Scientist: The target is a lysozyme inhibitor LprI-like N-terminal domain-containing protein. The site consists of several helices and their neighbouring loops, and the binder is an 81-residue helical minibinder.

Target sequence: MRLSSLFIVIGLVVSNSFAYAGDRCNNATTQPELTECSAQAYQTADEALNEAYQVLVDQLSNNTASLEKLRAAQRAWIGFRDTECAFESSAVEGGSAQPMVRNGCLEGLTEARAETLRKHAECEEGDLSCPR

Starting binder: SLDALEKALESMPKPAALKIFKAFMRLAKRGGMSEEVAAKFFSNLVEDNYDYFKKSFEKKGLNPSPEEIKEVMMRLFEKYQ

Predicted complex (target, then binder):
């Protein structure tokens, strides 16, 4: 199931959008430039989420029932993220700024989800609130 | 006053113009964006959407000029740098 993160990550890292996006966003004045910066910010949040998710998946490798519940929760959350951000950007539908607004929404929800998953992975053994 | 305009702007419903403003501010919060870039963006945003901002401020008992709206936006931008 794991795509070689080397091929995907290397492609994205070779473009090195993190450092370059900072400079481009600092001088970005056109909508396409701002949209690209927002897309790169969302991509960074998505990578953080995938990392947090994989850590938790690995921790649950010997607990199939909990792992299945985690996978189901993640699928539902993805559906919520996509529909919520479609709703959030609906006021700018058809406008040149719509993708920037949508990407900001995606980034925000994704950052929050990644933090939630990290907290699940970092809870102490024996803590009743710990899902593992 | 600038304080009253700032509070009104932060509390407005989020139609198209404010959603665009907020999305821009999210990028700006990452740091390093120049005041010149922000001022240009806010100038365009206010000019393109002045009827919306005017009506929204009037509902709150305020009647700012386009320049006052831009100044409030720059004030908020500067808080997050």
């Amino acid at each position: 199931m794991r795509l070689s993160s080397l091929f995907i990550v290397i492609g994205l890292v070779v473009s090195n959008s993190f450092a370059y996006a900072g400079d481009r966003c600092n001088n970005a004045t056109t909508q396409p430039e701002l949209t690209e910066c927002s897309a790169q910010a969302y991509q960074t949040a998505d990578e953080a989420l995938n990392e947090a998710y994989q850590v938790l998946v690995d921790q649950l490798s010997n607990n199939t029932a909990s792992l299945e519940k985690l996978r189901a929760a993640q699928r539902a959350w993805i559906g919520f993220r996509d529909t919520e951000c479609a709703f959030e950007s609906s006021a700018v539908e058809g406008g040149s700024a719509q993708p920037m607004v949508r990407n900001g929404c995606l980034e925000g929800l994704t950052e929050a989800r990644a933090e939630t998953l990290r907290k699940h992975a970092e809870c102490e053994e024996g803590d009743l609130s710990c899902p593992r | 006053s600038l304080d009253a305009l700032e509070k009104a702007l932060e509390s407005m419903p989020k139609p198209a113009a404010l959603k665009i403003f907020k999305a821009f501010m999210r990028l700006a919060k990452r740091g390093g964006m120049s005041e010149e870039v922000a001022a240009k963006f806010f100038s365009n945003l206010v000019e393109d959407n002045y009827d919306y901002f005017k009506k929204s401020f009037e509902k709150k008992g305020l009647n700012p000029s386009p320049e006052e709206i831009k100044e409030v936006m720059m004030r908020l931008f500067e808080k997050y740098q």

Colleague: Every structure and binding effect we discuss is a prediction, and none is measured. Each step makes one replacement in the current lead, meaning the best binder so far.

Scientist: We begin with leucine in place of Met33, a loop residue that grazes the target's Cys25 and Asn26. Is this variant predicted to bind more tightly than the start?

Colleague: No, just as tightly in the prediction, so Met33 stays. Leucine brushes target Cys25 and Leu34, while binder Leu27 and Phe41 pick up target Met100. Trading one marginal nonpolar contact for another probably matters little.

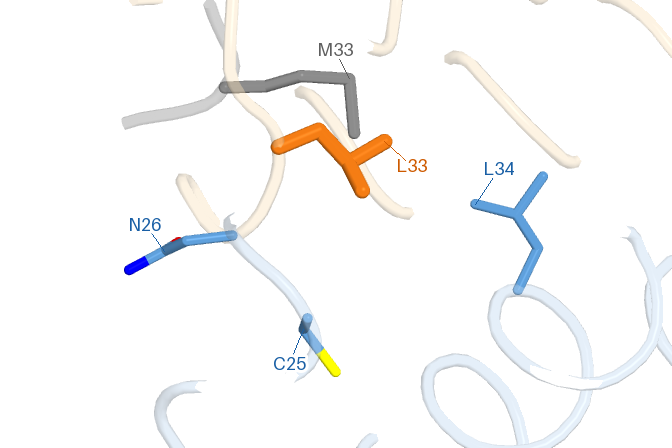
Leucine (orange) in place of binder Met33 (gray), with target Cys25, Asn26 and Leu34 in blue. Only one of the repeated predictions is pictured each time, with dashes for its possible hydrogen bonds; the discussion ignores those that don't recur across predictions.

Scientist: Glu78, in helix 4, has no lasting contact with the target. Does lysine in its place reduce affinity?

Colleague: No, predicted affinity seems steady, and we keep Glu78. Binder Leu27 and Phe41 again reach target Met100, but lysine finds no partner, which may be why reversing the charge is tolerated.

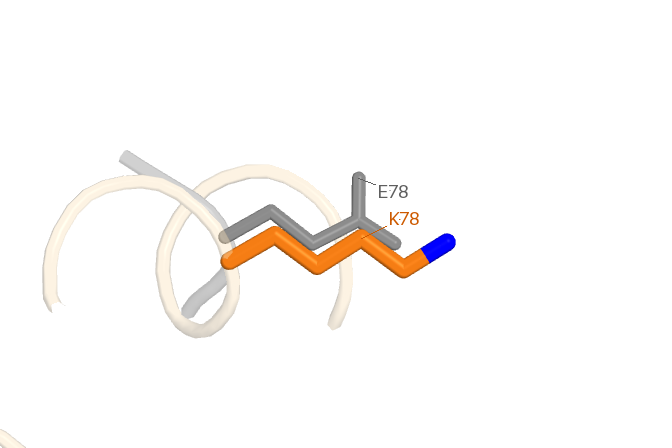
Lysine in place of binder Glu78, with no target residue close enough to show.

Scientist: I only have budget for improvements. Does glycine in place of Pro15, a loop residue off the interface, qualify?

Colleague: It qualifies; predicted binding goes up, and Gly15 enters the current lead. Glycine also stays clear of the target, so contacts don't explain the gain. A more flexible backbone might let the adjoining helix 2 settle better.

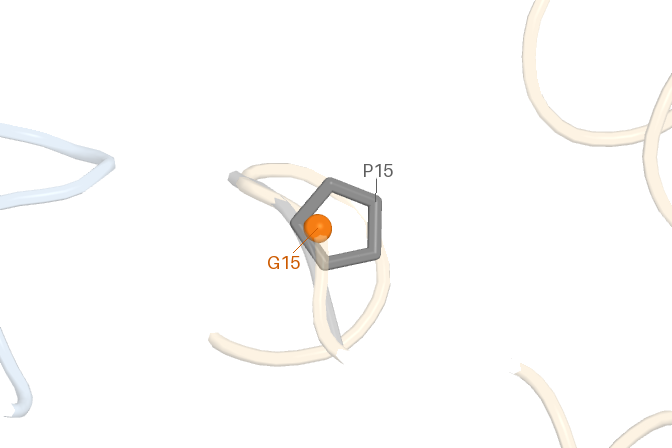
Glycine in place of binder Pro15, with no target residue nearby.

Scientist: Phe24, in helix 2, rests against the target's Leu34. Should isoleucine in its place be avoided?

Colleague: Yes, computed binding drops sharply, so Phe24 stays. The variant has no reliable placement on the target. Isoleucine is also hydrophobic, but its shorter, branched shape probably cannot fill the space the flat ring occupies.

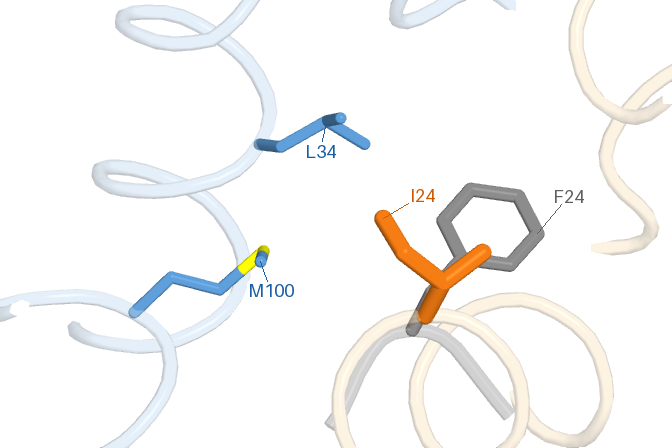
Isoleucine in place of binder Phe24, beside target Leu34 and Met100.

Scientist: Is glutamate in place of Asp48 bad news? That helix 3 residue has no regular partner on the target.

Colleague: Neither good nor bad for predicted binding, and Asp48 remains. Glutamate keeps the charge and still doesn't engage the target, so the extra length seems unimportant.

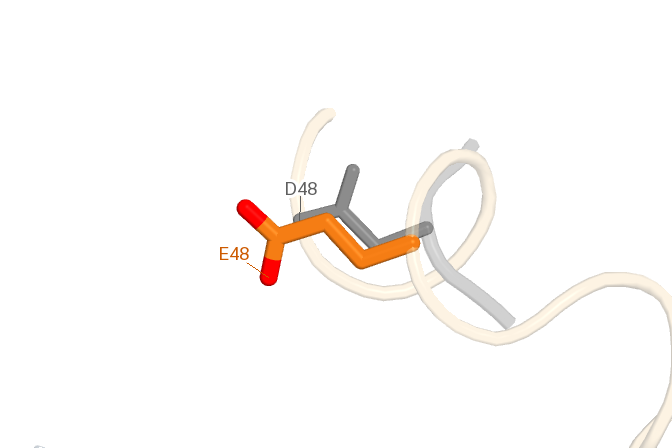
Glutamate in place of binder Asp48, too far from the target for any of its residues to appear.

Scientist: Suppose the current lead acquires tryptophan in place of Ala23, which sits in helix 2 against target Met100 and Val101. Which way would binding move?

Colleague: Downward in the prediction, and by a lot, so we keep alanine. No dependable bound arrangement emerges. The helix presumably lies too close to the target here to accommodate a double ring.

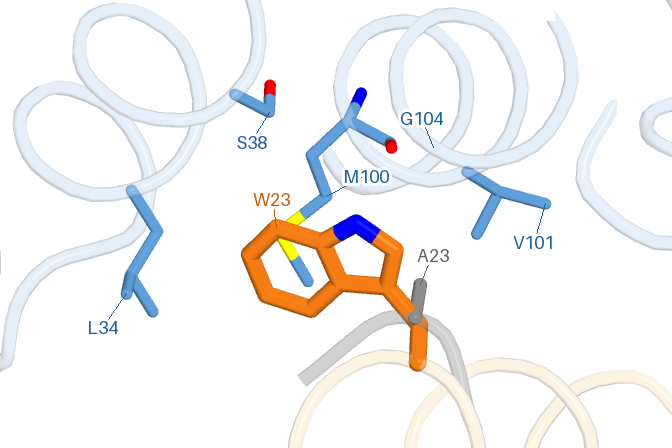
Tryptophan in place of binder Ala23, among target Leu34, Ser38, Met100, Val101 and Gly104.

Scientist: Val37, in helix 3, leans on target Asn27 and Ala28. With alanine in its place, is predicted binding tighter than in the current lead?

Colleague: No, it is modelled as about equally tight, and Val37 stays. Alanine only skims target Ala28 and Thr29, suggesting that valine's packing adds little in this design.

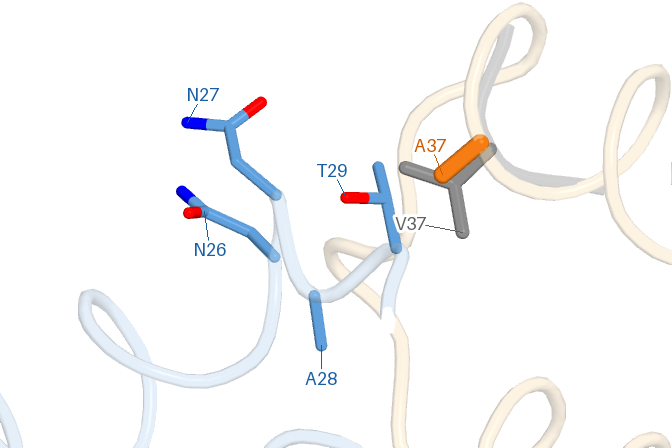
Alanine in place of binder Val37, alongside target Asn26 through Thr29.

Scientist: The next step puts glutamate in place of Ala23, against target Met100 and Val101. Does that reduce affinity?

Colleague: Yes, predicted affinity decreases, so Ala23 remains. Glutamate still meets target Met100 but brings its negative charge near target Glu107. Binder Arg26 also loses its packing on target Gly104 and Glu107 and its salt bridge to Glu111. Repulsion and crowding could both contribute.

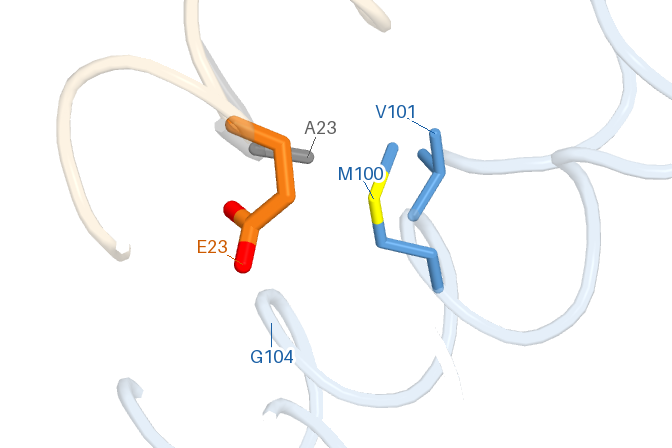
Glutamate in place of binder Ala23, facing target Met100, Val101 and Gly104.

Scientist: Arg26, in helix 2, lies against target Gly104 and Glu107, hydrogen bonds to that glycine's backbone, and forms salt bridges with target Glu107 and Glu111. Does asparagine in its place earn a share of my budget?

Colleague: It doesn't; computed binding is flat, and Arg26 stays. Asparagine trades that network for a hydrogen bond to target Glu107. Exposed salt bridges often yield little net energy because water competes for the charges, which may apply here.

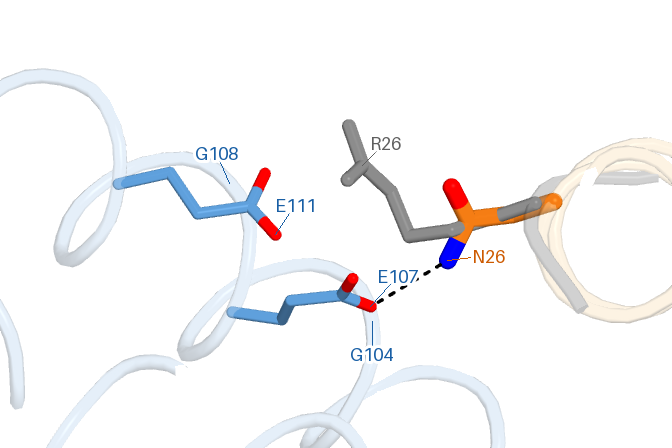
Asparagine in place of binder Arg26, with target Gly104, Glu107, Gly108 and Glu111.

Scientist: Should we avoid serine in place of Ala23, at that contact with target Met100 and Val101?

Colleague: Yes, expected binding falls steeply, and we retain alanine. The complex cannot be modelled with confidence. Serine adds only a hydroxyl, so bulk alone is an unlikely explanation. Burying a polar group against nonpolar side chains may be costly, and serine also favors helices less.

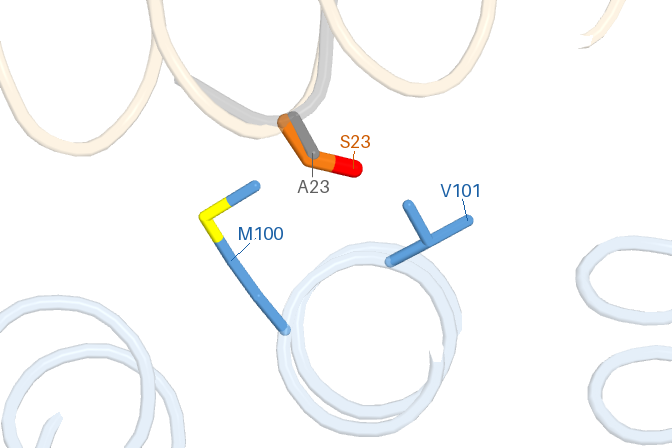
Serine in place of binder Ala23, next to target Met100 and Val101.

Scientist: Phe41, in helix 3, contacts the target's Leu34. Is histidine in its place bad news?

Colleague: Yes, very bad news for predicted binding, so the current lead stands. There is no trustworthy bound structure to inspect, but a polar ring may be poorly suited to the hydrophobic surface around that leucine.

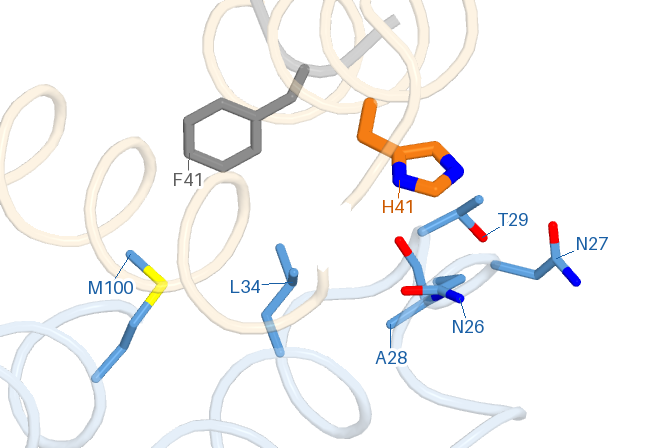
Histidine in place of binder Phe41, near target Asn26 through Thr29, Leu34 and Met100.

Scientist: Ala16, early in helix 2, lightly touches target Ala91 and Val92. If glutamine takes its place, where does binding go?

Colleague: Downward, the prediction says, so Ala16 stays. Glutamine presses on both residues and hydrogen bonds to the backbone of target Ala91, but binder Lys19 loses its packing against target Glu88. The longer side chain may gain contacts at its neighbour's expense.

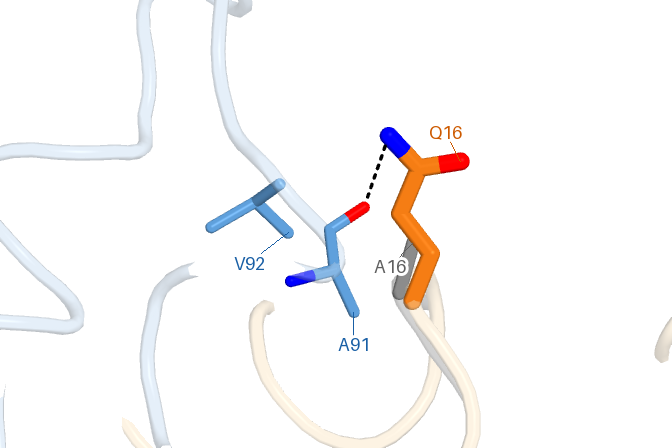
Glutamine in place of binder Ala16, beside target Ala91 and Val92.

Scientist: Now take alanine in place of Phe41, the ring on target Leu34. Does that variant bind more tightly than the current lead?

Colleague: Yes, it is predicted to, and it becomes the current lead, carrying Gly15 along. Binder Ala41 rests on target Thr29. Binder Asn44 gains a hydrogen bond to that threonine's backbone, binder Met33 meets target Asn26, and binder Leu45 reaches target Met100. Binder Arg26 gives up its bond to target Gly104, and binder Val37 leaves target Ala28. A small side chain may let helix 3 reseat without histidine's polarity.

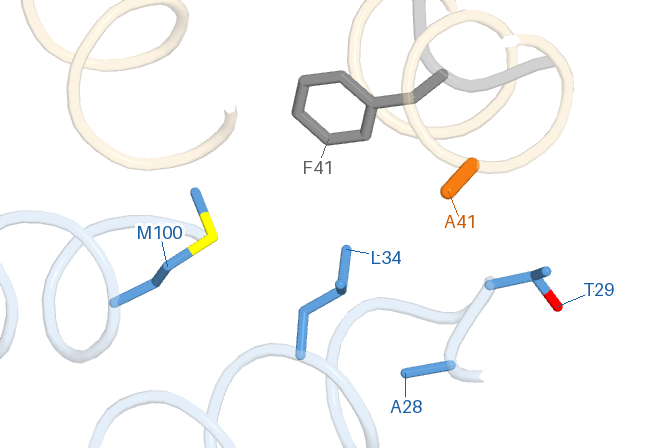
Alanine in place of binder Phe41, with target Ala28, Thr29, Leu34 and Met100.

Scientist: In this design, does leucine in place of Ala23, still against target Met100 and Val101, reduce affinity?

Colleague: Yes, modelled affinity seems to decrease, so alanine stays. Leucine keeps both contacts and adds target Gly104, and binder Arg26 and Asn49 gain hydrogen bonds to the target backbone. However, binder Lys19 loses packing on target Glu88, and Arg26 its salt bridge to target Glu111. Even nonpolar bulk seems to disturb how the helix sits.

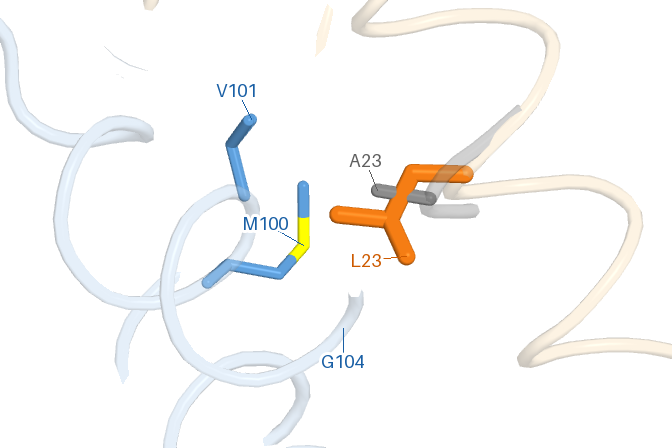
Leucine in place of binder Ala23, opposite target Met100, Val101 and Gly104.

Scientist: Gly31, at the end of helix 2, just brushes target Cys25 and Asn26. Does asparagine in its place qualify for the budget?

Colleague: It qualifies; predicted binding rises greatly, and Asn31 joins Gly15 and Ala41 in the current lead. It settles against target Cys25. Asparagine can adopt the backbone shapes glycine often takes at helix ends, so it may add contact while preserving the turn.

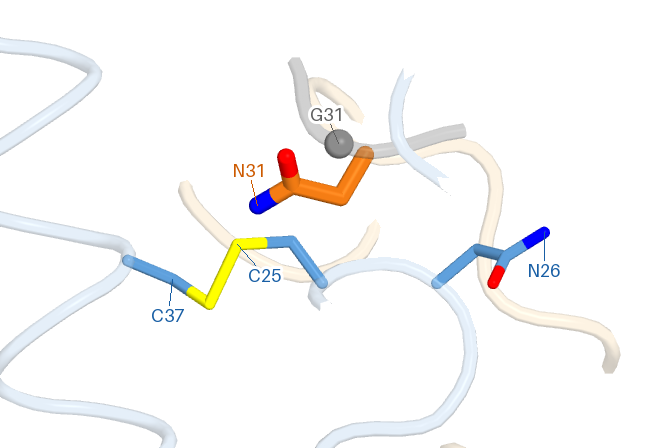
Asparagine in place of binder Gly31, near target Cys25, Asn26 and Cys37.

Scientist: Tyr80, in helix 4, makes no persistent target contact. Should methionine in its place be avoided?

Colleague: Yes, computed binding drops a long way, so we keep Tyr80. Methionine doesn't engage the target either. Binder Leu45 loses target Leu34, while binder Lys19 and Ala23 gain target Ala91 and Met100, respectively. Those shifts hardly explain so large a loss; perhaps tyrosine supports the binder's own fold.

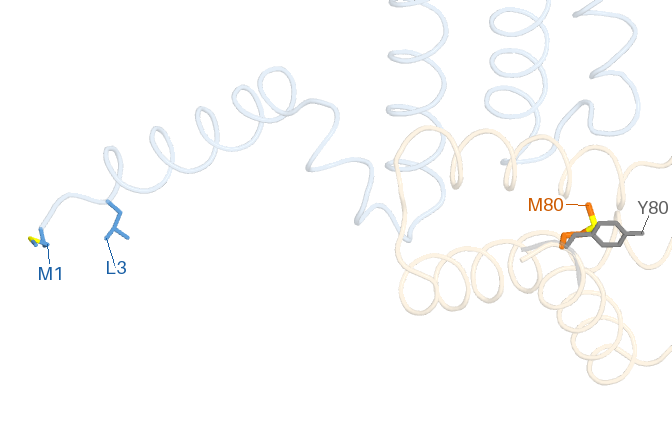
Methionine in place of binder Tyr80, with target Met1 and Leu3.

Scientist: Leu45, in helix 3, touches both Leu34 and Met100 of the target. Is phenylalanine in its place bad news?

Colleague: Yes, binding is expected to be far weaker, and Leu45 stays. The ring retains only target Met100. Binder Asn49 and Tyr52 gain contacts, but binder Ala16, Arg26 and Lys40 lose their packing on target Ala91, Glu107 and Thr29, respectively. Such scattered changes suggest that the larger ring tilts the binder.

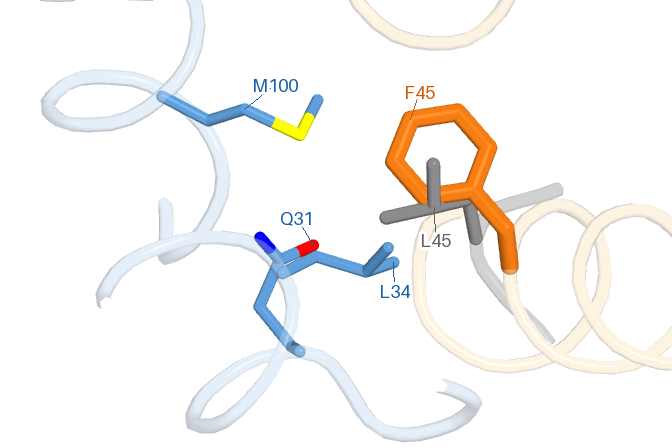
Phenylalanine in place of binder Leu45, among target Gln31, Leu34 and Met100.

Scientist: Imagine lysine in place of Tyr80, which has no steady partner on the target. Which direction would predicted binding move?

Colleague: Downward, most likely, so tyrosine remains. Lysine finds no partner either; binder Ala23 gains target Met100, and binder Arg26 loses packing on target Glu107. The cause is unclear, though a structural role for the ring would fit both replacements.

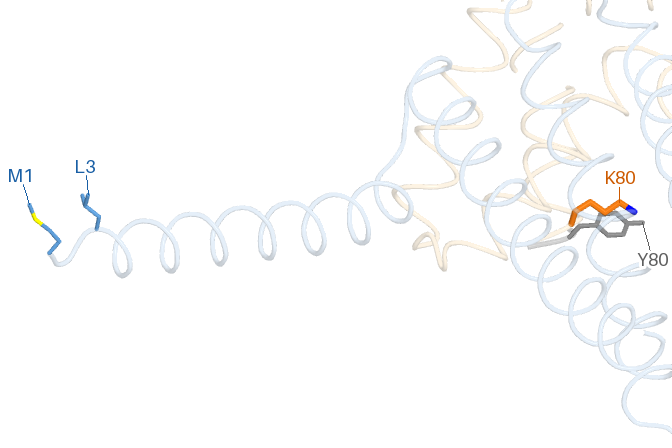
Lysine in place of binder Tyr80, with target Met1 and Leu3.

Scientist: This step returns to alanine in place of Val37, which now rests on target Asn27 alone. Does it bind more tightly than the current lead?

Colleague: No, less tightly in the prediction, so Val37 stays. Alanine merely grazes target Asn26 and Asn27, although binder Ala23 gains target Met100. The same replacement is neutral in the earlier design, so valine's packing may matter more once the binder carries Ala41 and Asn31.

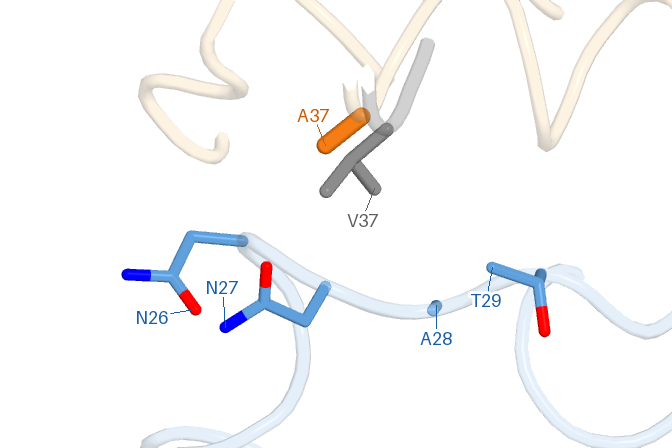
Alanine in place of binder Val37, beside target Asn26, Asn27, Ala28 and Thr29.

Scientist: Which design is best overall?

Colleague: The one with glycine in place of Pro15, asparagine in place of Gly31 and alanine in place of Phe41. It is predicted to bind far better than the start, with a confidently modelled interface.

Its sequence is: SLDALEKALESMPKGAALKIFKAFMRLAKRNGMSEEVAAKAFSNLVEDNYDYFKKSFEKKGLNPSPEEIKEVMMRLFEKYQ

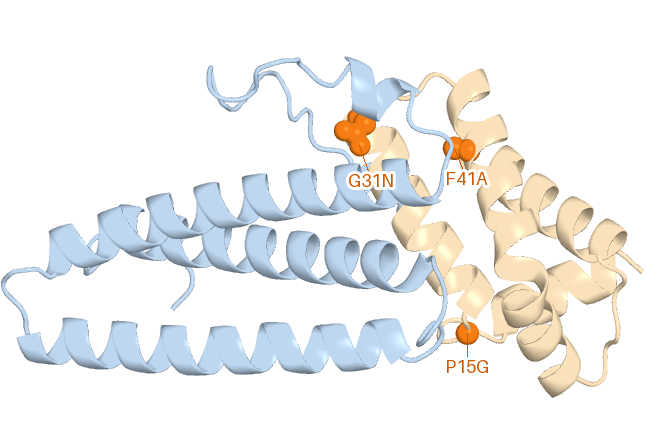
The final complex, with the target pale blue, the binder pale orange and the side chains that differ from the start as orange spheres.

Scientist: So what does this target want from a binder?

Colleague: The predictions favor a closely fitted nonpolar centre on helices 2 and 3. Binder Phe24, Leu27 and Leu45 gather around target Leu34, with Leu45 also on target Met100, while binder Ala23 meets target Val101 and binder Ile20 covers target Val92 and Ala97. Among the side chains compared, the preferences are an aromatic ring at 24, leucine at 45, and small, nonpolar alanine at 23 and 41.

Around that centre, binder Lys19 pairs with target Glu88, and binder Arg26 and Arg30 with target Glu107 and Glu111, though asparagine serves about as well at 26 in an earlier design. Binder Asn44 and Tyr52 hydrogen bond to the backbone of target loops. The predictions also favor asparagine at 31 against target Cys25, valine at 37, alanine at 16 and, away from the interface, glycine at 15 and tyrosine at 80. They argue against larger or more polar residues at 23, isoleucine at 24, histidine at 41 and phenylalanine at 45, and against assuming that extra contacts always raise predicted affinity.